# Mutational analysis of a nanobody designed against EutQ

The target was EutQ, a bacterial ethanolamine utilization protein, or possibly a single domain of it. The site spanned strands, loops and a short helical segment, and mixed aromatic with charged side chains.

Target sequence: MTGVTVTKPSYSAAEDRDFGPAKIEHRTAGTALSKLGTYFMVFQEDFYSDPWQLQYEESIFVIKGQLRIREGDKVTVGDPGDLVVLPKGVIVEYGGDIGTEVVLSITPVNWRDEI

Starting nanobody (VHH): EVQLVESGGGLVQPGGSLRLSCAASGRTFLIQTMAWFRQAPGQEREFVAGIRWARGTTLYADSVRGRFTNSRDNSKNTLYLQMNSLRAEDTAVYYCAAYIGPTFVVQTDEEAYDYWGQGTLVTVSS

Folding the sequences together gives this model.
Amino acid sequence: MTGVTVTKPSYSAAEDRDFGPAKIEHRTAGTALSKLGTYFMVFQEDFYSDPWQLQYEESIFVIKGQLRIREGDKVTVGDPGDLVVLPKGVIVEYGGDIGTEVVLSITPVNWRDEI
Amino acid sequence: EVQLVESGGGLVQPGGSLRLSCAASGRTFLIQTMAWFRQAPGQEREFVAGIRWARGTTLYADSVRGRFTNSRDNSKNTLYLQMNSLRAEDTAVYYCAAYIGPTFVVQTDEEAYDYWGQGTLVTVSS
Repeated sequence: MTGVTVTKPSYSAAEDRDFGPAKIEHRTAGTALSKLGTYFMVFQEDFYSDPWQLQYEESIFVIKGQLRIREGDKVTVGDPGDLVVLPKGVIVEYGGDIGTEVVLSITPVNWRDEI
Repeated sequence: EVQLVESGGGLVQPGGSLRLSCAASGRTFLIQTMAWFRQAPGQEREFVAGIRWARGTTLYADSVRGRFTNSRDNSKNTLYLQMNSLRAEDTAVYYCAAYIGPTFVVQTDEEAYDYWGQGTLVTVSS
């Protein structure tokens, strides 16, 4: 695809990943973007992810609910309208209230090819 | 990158036991989940058991629950599958797989996994 395009929410399971406690849609999959990836995520349980060391830079905008990013004993809270920024190399656990919705972007989206 | 090497397959009689190993090497710090899949002739590859690497929590397919035990040794970066009470329907090539990326659960969809071993054959027959 070239030029300016619009991607819309999908009910298609083919592009969505259901991680149990969270549902994630890669909203820029199949677009002309080669470096920036944007995902929408819904927290379905009040549960933290496993610790993950970011191989990319990430920003997370909170649409509704409350996002919590845990680094060891420290918890960073994002309320609706906040932007939470995560540098490459940080080790975090992702959490949020049930029903929390966020939009997040990462770069590079093809990080698996570059590690 | 991550390399996975399975071992321990072989021929066993029904009711017997085998222990499979999967040694991970390379950039193993990226691994978040490891799993066993199996593929019988003419069948699609299916999830058998998986483990969240940091927490040690295991998920089993219904067909193997109670008979198979998944475990890991972090110091050796090795995943194990203890298979007891083996049945003819357990005959398959068993594959080790590793997922890298953020996670909350063991992924059961094979398309989620980033690295695969070459497989080890388990044959259960009299």

Residues are numbered sequentially along each chain, without an antibody numbering scheme. All structures and binding outcomes described here were computed, not measured. Each step mutated the reference, meaning the best design up to that point, and was compared with it.

## Step 1: Phe29Trp + Arg52Val + Ile100Pro

Phe29Trp + Arg52Val + Ile100Pro seemed, by prediction, to bind far less strongly than the reference. No reliable pose emerged. Valine could not reproduce the CDR2 salt bridge from Arg52 to target Asp50. Proline, which lacks a backbone NH, may have disturbed CDR3 where Ile100 had met target Trp111 and Arg112.

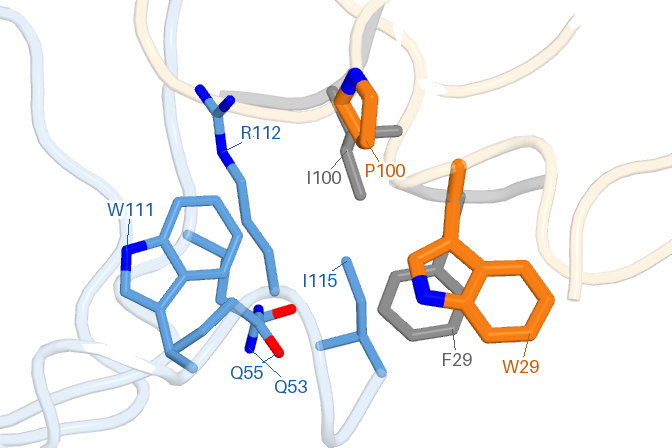
Ile100Pro and Phe29Trp near target Gln53, Gln55, Trp111 and Arg112, with old side chains in gray, new ones in orange and target residues in blue. Here and below, any dashes link polar atoms that lie close in one sampled model; the text counts only contacts that most of the models share.

## Step 2: Leu30Asn + Thr103Ser + Asp114Glu

Leu30Asn + Thr103Ser + Asp114Glu was predicted to make the binder much less potent. In CDR1, Asn30 exchanged leucine's packing against target Gln55 and Ile115 for contacts with Trp52 and Gln53. Ser103 kept the backbone hydrogen bond to target Asp50 but lost the packing, while Glu114 still paired with target Arg112. Reduced nonpolar contact may explain the decline.

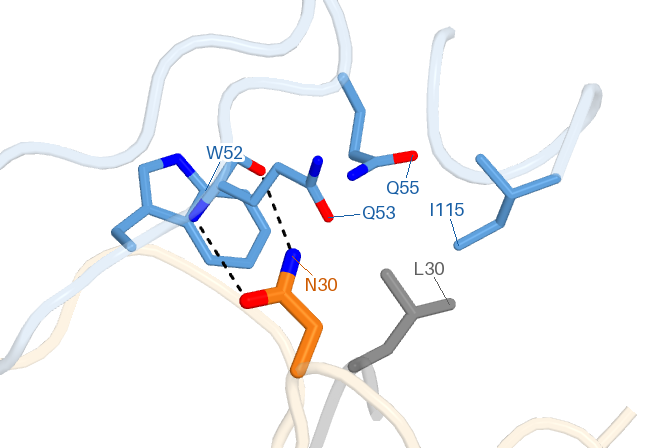
Leu30Asn with target Trp52, Gln53, Gln55 and Ile115.

## Step 3: Leu30Phe + Phe104Tyr + Asp114Glu

Computationally, Leu30Phe + Phe104Tyr + Asp114Glu bound very unfavorably compared with the reference. Its placement was uncertain. Phe104 in CDR3 had nestled among target Phe19, Pro21, Tyr48 and Tyr94, where an added hydroxyl may have fitted poorly, although all three side chains had grown.

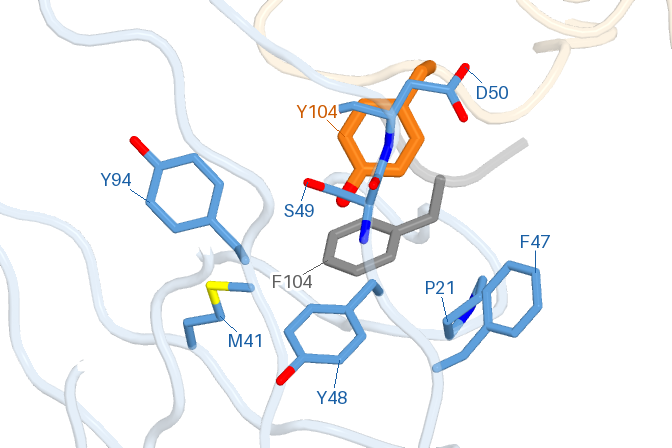
Phe104Tyr, laid onto the earlier design's pose, with target Pro21, Phe47, Tyr48 and Tyr94.

## Step 4: Phe29His + Gln107Leu

The Phe29His + Gln107Leu variant appeared far weaker than the reference in the predictions. It adopted no dependable pose. Phe29 had only grazed target Gln53 and Gln55, and Gln107 target Phe19, so the contacts did not explain the loss.

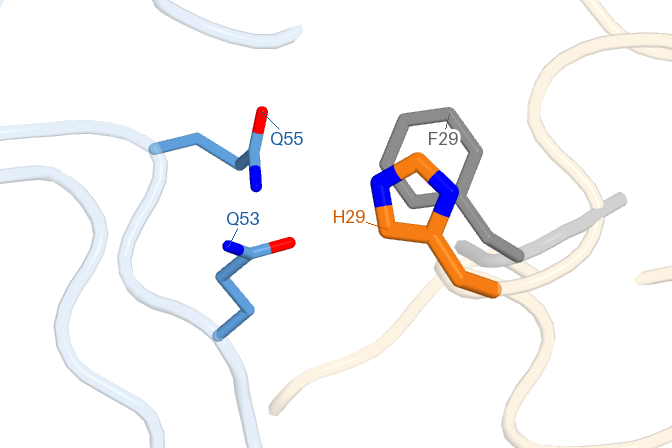
Phe29His with target Gln53 and Gln55.

## Step 5: Leu30Gly + Arg55Thr + Val105Ile

Leu30Gly + Arg55Thr + Val105Ile lowered the binder's predicted potency. Gly30 lost the packing against target Gln55 and Ile115. In CDR2, Arg55 had formed salt bridges with target Asp50 and Glu93, whereas threonine made no lasting contact. Ile105 retained target Pro21 but not Phe19. Any of these losses could have contributed.

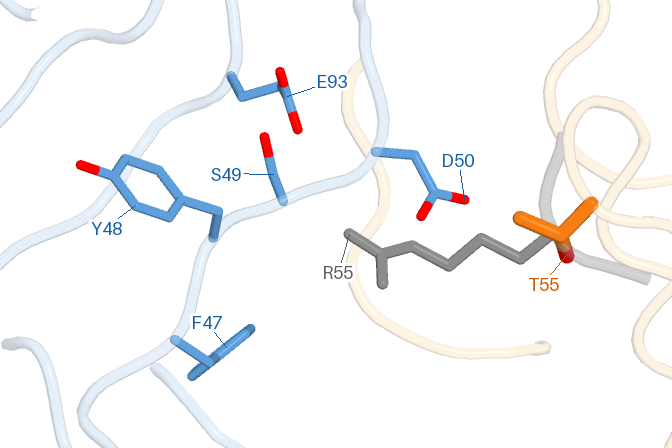
Arg55Thr with target Ser49, Asp50 and Glu93.

## Step 6: Arg52Asn + Tyr99Trp

In the model, Arg52Asn + Tyr99Trp bound less favorably than the reference. Asn52 reduced the salt bridge with target Asp50 to a hydrogen bond. Trp99 in CDR3 rested against target Phe19, which tyrosine had only brushed, but this apparently did not offset the missing charge pair.

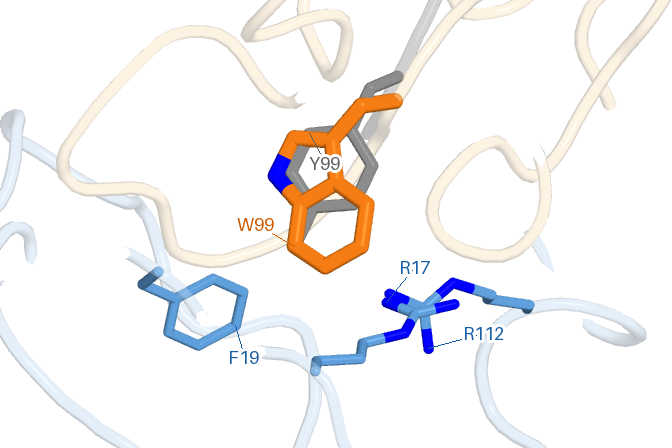
Tyr99Trp with target Arg17, Phe19 and Arg112.

## Step 7: Arg27Gln + Leu30Ala + Pro102Thr

Arg27Gln + Leu30Ala + Pro102Thr seemed, by computation, to bind much less strongly. The complex could not be placed with confidence. Arg27 and Leu30 had both contacted target Ile115, and Pro102 had lain against target Trp52. Shortening the CDR1 side chains and removing proline's constraint on CDR3 may both have been costly.

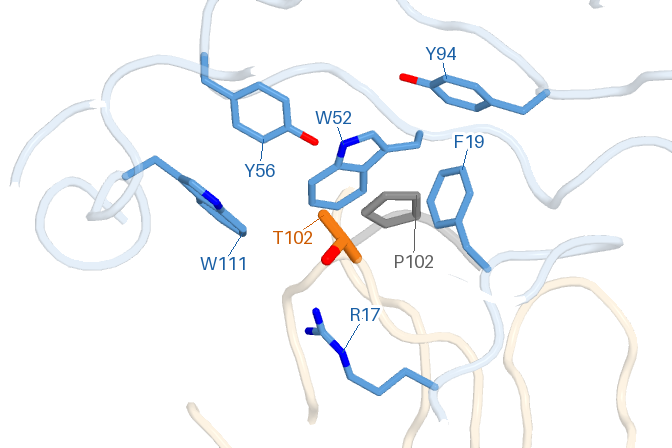
Pro102Thr with target Phe19, Trp52, Tyr94 and Trp111.

## Step 8: Arg52Val + Pro102Trp

Arg52Val + Pro102Trp was expected to render the binder far less potent. Trp102 reached target Phe19, Met41, Trp52 and Tyr94 and hydrogen-bonded to Ser49. However, Val52 lost the salt bridge to target Asp50, and binder Thr103 stopped packing there. The broader aromatic contact seemingly could not compensate, or was itself disruptive.

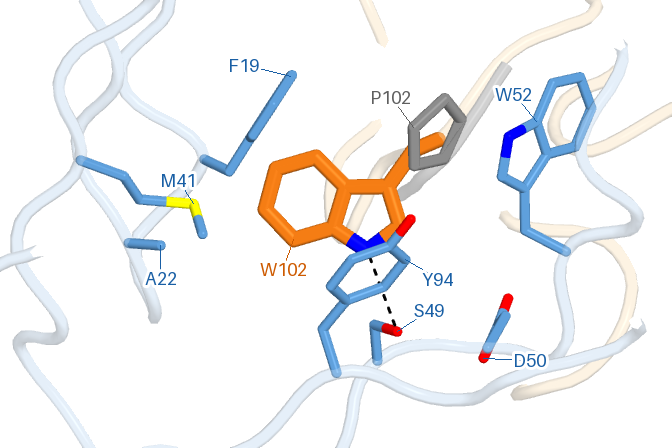
Pro102Trp with target Phe19, Met41, Ser49, Trp52 and Tyr94.

## Step 9: Arg55Phe + Ile100Arg + Ala112Gly

Computationally, Arg55Phe + Ile100Arg + Ala112Gly compared unfavorably with the reference. Phe55 lay against target Asp50 and Pro51 without salt bridges, and Gly112 lost a faint contact with target Arg17. Arg100 engaged target Ile115 instead of Trp111, while binder Leu30 left Ile115. Loss of hydrophobic packing on Trp111 was one plausible cause.

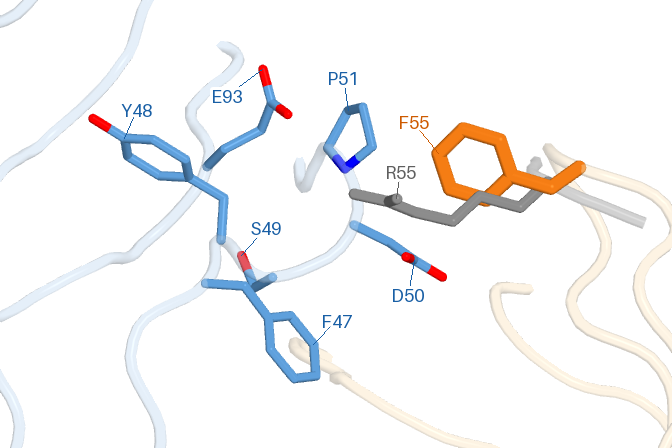
Arg55Phe with target Asp50, Pro51 and Glu93.

## Step 10: Gly101Tyr + Gln107Tyr + Asp114Glu

The Gly101Tyr + Gln107Tyr + Asp114Glu variant appeared to have far lower predicted affinity. No credible pose was obtained. Gly101 had sat beside target Trp52, Trp111 and Arg112, where there may have been no room for a ring, although the other mutations could also have been responsible.

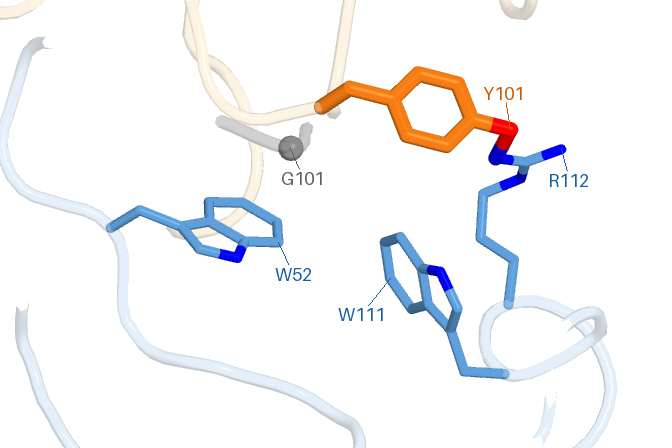
Gly101Tyr with target Trp52, Trp111 and Arg112.

## Step 11: Leu30Ile + Tyr99Arg + Ile100Val

Leu30Ile + Tyr99Arg + Ile100Val raised the binder's predicted potency, and this variant became the reference. Ile30 kept target Gln55 and traded Ile115 for Trp52. Val100 packed against target Trp111 and Arg112, its backbone now bonding to Arg17. Arg99 hydrogen-bonded to the backbone of target Asp18, despite lying against the like-charged Arg17. Binder Arg27 also gained bonds to the target backbone. Conserved hydrophobic character combined with new hydrogen bonds probably accounted for the gain.

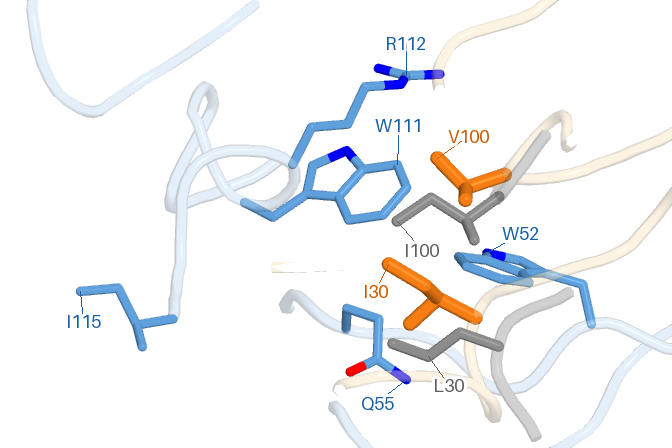
Ile100Val and Leu30Ile with target Trp52, Gln55, Trp111 and Arg112.

## Step 12: Thr103Val + Ala112Glu

In the calculations, Thr103Val + Ala112Glu bound more favorably than the reference and replaced it. Val103, shaped like threonine but nonpolar, kept the backbone bond to target Asp50 and restored packing that the reference lacked. Glu112 reached target Asp18 and hydrogen-bonded to its backbone. These additions apparently outweighed the proximity of the two acids.

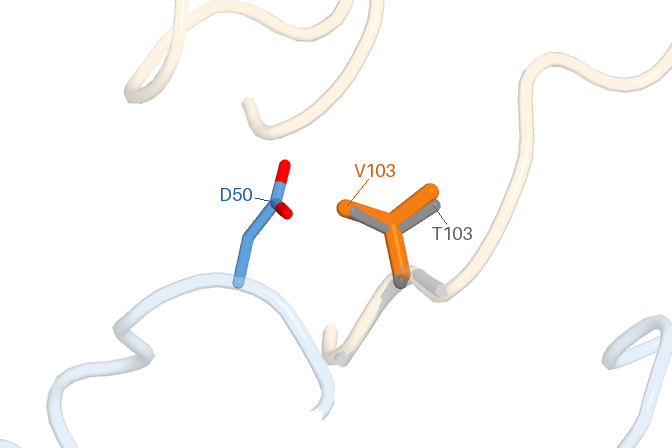
Thr103Val with target Asp50.

## Step 13: Arg55Asp + Val105Arg

Arg55Asp + Val105Arg seemed, by prediction, to bind less strongly than the reference. Asp55 lost all of arginine's stable contacts and brought negative charge toward target Asp50 and Glu93, which was probably unfavorable. Arg105 packed against target Gly20, which valine had only skimmed, but formed no salt bridge.

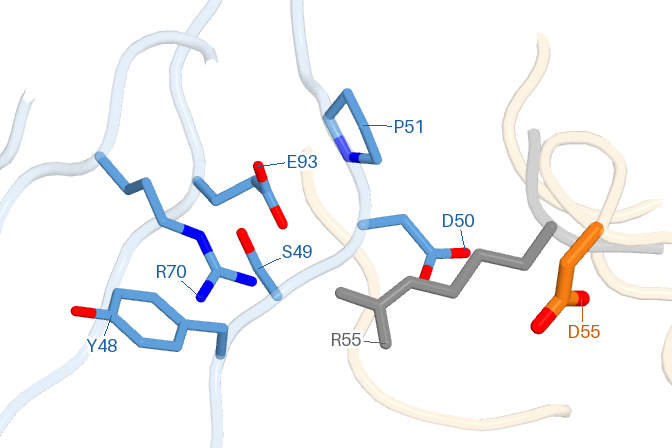
Arg55Asp with target Asp50, Arg70 and Glu93.

## Step 14: Arg55Val + Tyr115Ser

Arg55Val + Tyr115Ser left predicted potency about equal to that of the reference, which was retained. Val55 still rested on target Asp50, and Ser115 gave up only a marginal contact with target Arg112. The salt bridges of Arg55 thus appeared dispensable, perhaps because repulsion from target Arg70 had offset them.

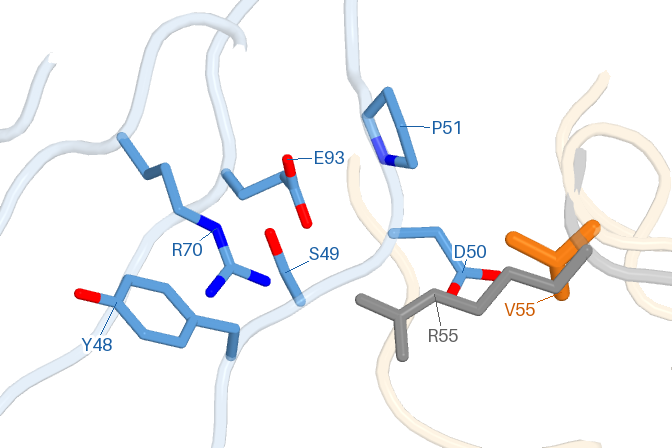
Arg55Val with target Asp50, Arg70 and Glu93.

## Step 15: Thr33Val + Phe104Gly + Val105Arg

Computationally, Thr33Val + Phe104Gly + Val105Arg bound more favorably and became the reference. Gly104 surrendered extensive packing on target Pro21, Ala22, Phe47, Tyr48 and Ser49. Arg105, however, now formed salt bridges with target Asp18 and Glu45 and a hydrogen bond to the Gly20 backbone. Since it had made neither bridge in step 13, glycine may have supplied the necessary room or flexibility. Position 33 had no persistent target contact before or after.

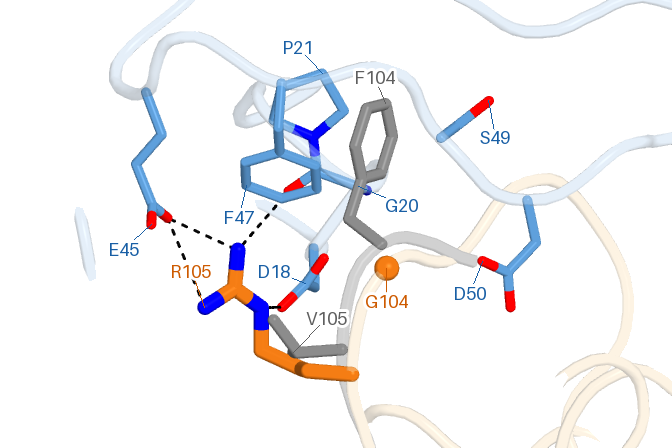
Phe104Gly and Val105Arg with target Asp18, Gly20, Glu45 and Phe47.

## Step 16: Arg52Leu + Val103Ala + Arg105Glu

The Arg52Leu + Val103Ala + Arg105Glu variant appeared to bind far less strongly in the model. Leu52 lost the salt bridge to target Asp50, and Ala103 kept its backbone bond there but no packing. Glu105 replaced arginine's salt bridges with a like-charge approach to target Glu45. Both acidic patches thereby lost a partner, which likely explained the large decline.

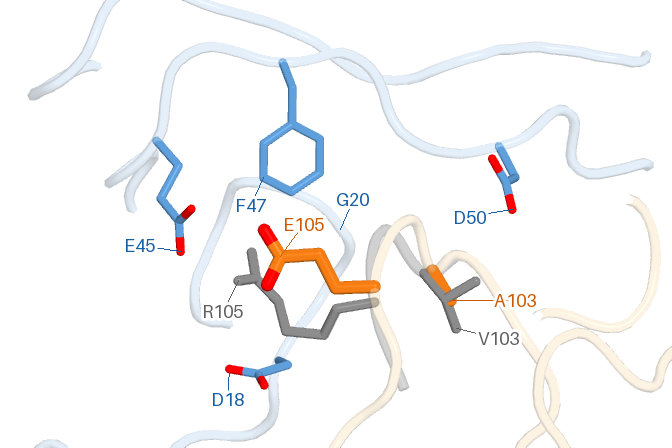
Arg105Glu and Val103Ala with target Asp18, Glu45, Phe47 and Asp50.

## Step 17: Arg27Lys + Glu112Asp

Arg27Lys + Glu112Asp was predicted to render the binder less potent. Lys27 still touched target Ile115 but lost arginine's hydrogen bond to Gln55 and salt bridge with Glu114. The shorter Asp112 scarcely reached target Arg17 and Asp18. With both charges conserved, reach and hydrogen-bonding geometry appeared to matter.

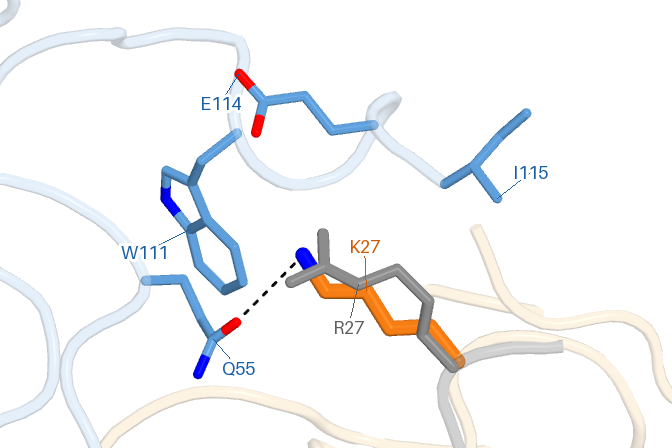
Arg27Lys with target Gln55, Glu114 and Ile115.

## Final design and the preferences of the site

The best design was that of step 15, carrying Leu30Ile + Thr33Val + Tyr99Arg + Ile100Val + Thr103Val + Phe104Gly + Val105Arg + Ala112Glu. It was predicted to bind far better than the starting nanobody, with a confidently modelled interface.

Final sequence: EVQLVESGGGLVQPGGSLRLSCAASGRTFIIQVMAWFRQAPGQEREFVAGIRWARGTTLYADSVRGRFTNSRDNSKNTLYLQMNSLRAEDTAVYYCAARVGPVGRVQTDEEEYDYWGQGTLVTVSS

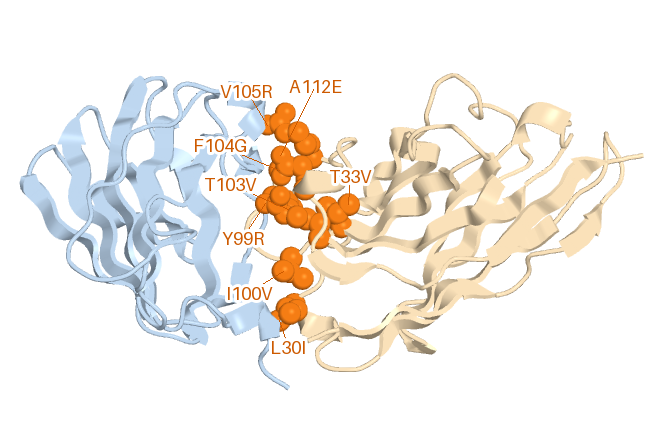
The final complex, with the target in pale blue, the binder in pale orange and side chains that differ from the start as orange spheres.

Because mutations always came in groups, preferences at single positions remained inferences. The predictions favored arginines facing the target's acids: binder Arg52 at Asp50, Arg105 at Asp18 and Glu45 (with glycine preceding it), and Arg27 at Glu114. They also favored compact nonpolar side chains, with binder Ile30 and Pro102 on target Trp52, Val100 on Trp111, and Val103 on Asp50, where it also bonded backbone to backbone. Long side chains at binder positions 99 and 112 reached the backbone of target Asp18, and binder Asp114 paired with target Arg17 and Arg112.

Binder position 55 tolerated valine. The predictions disfavored variants that removed Arg52, placed acids at binder positions 55 or 105, replaced Phe29, Gly101 or Pro102, or put a small, polar or aromatic residue at position 30.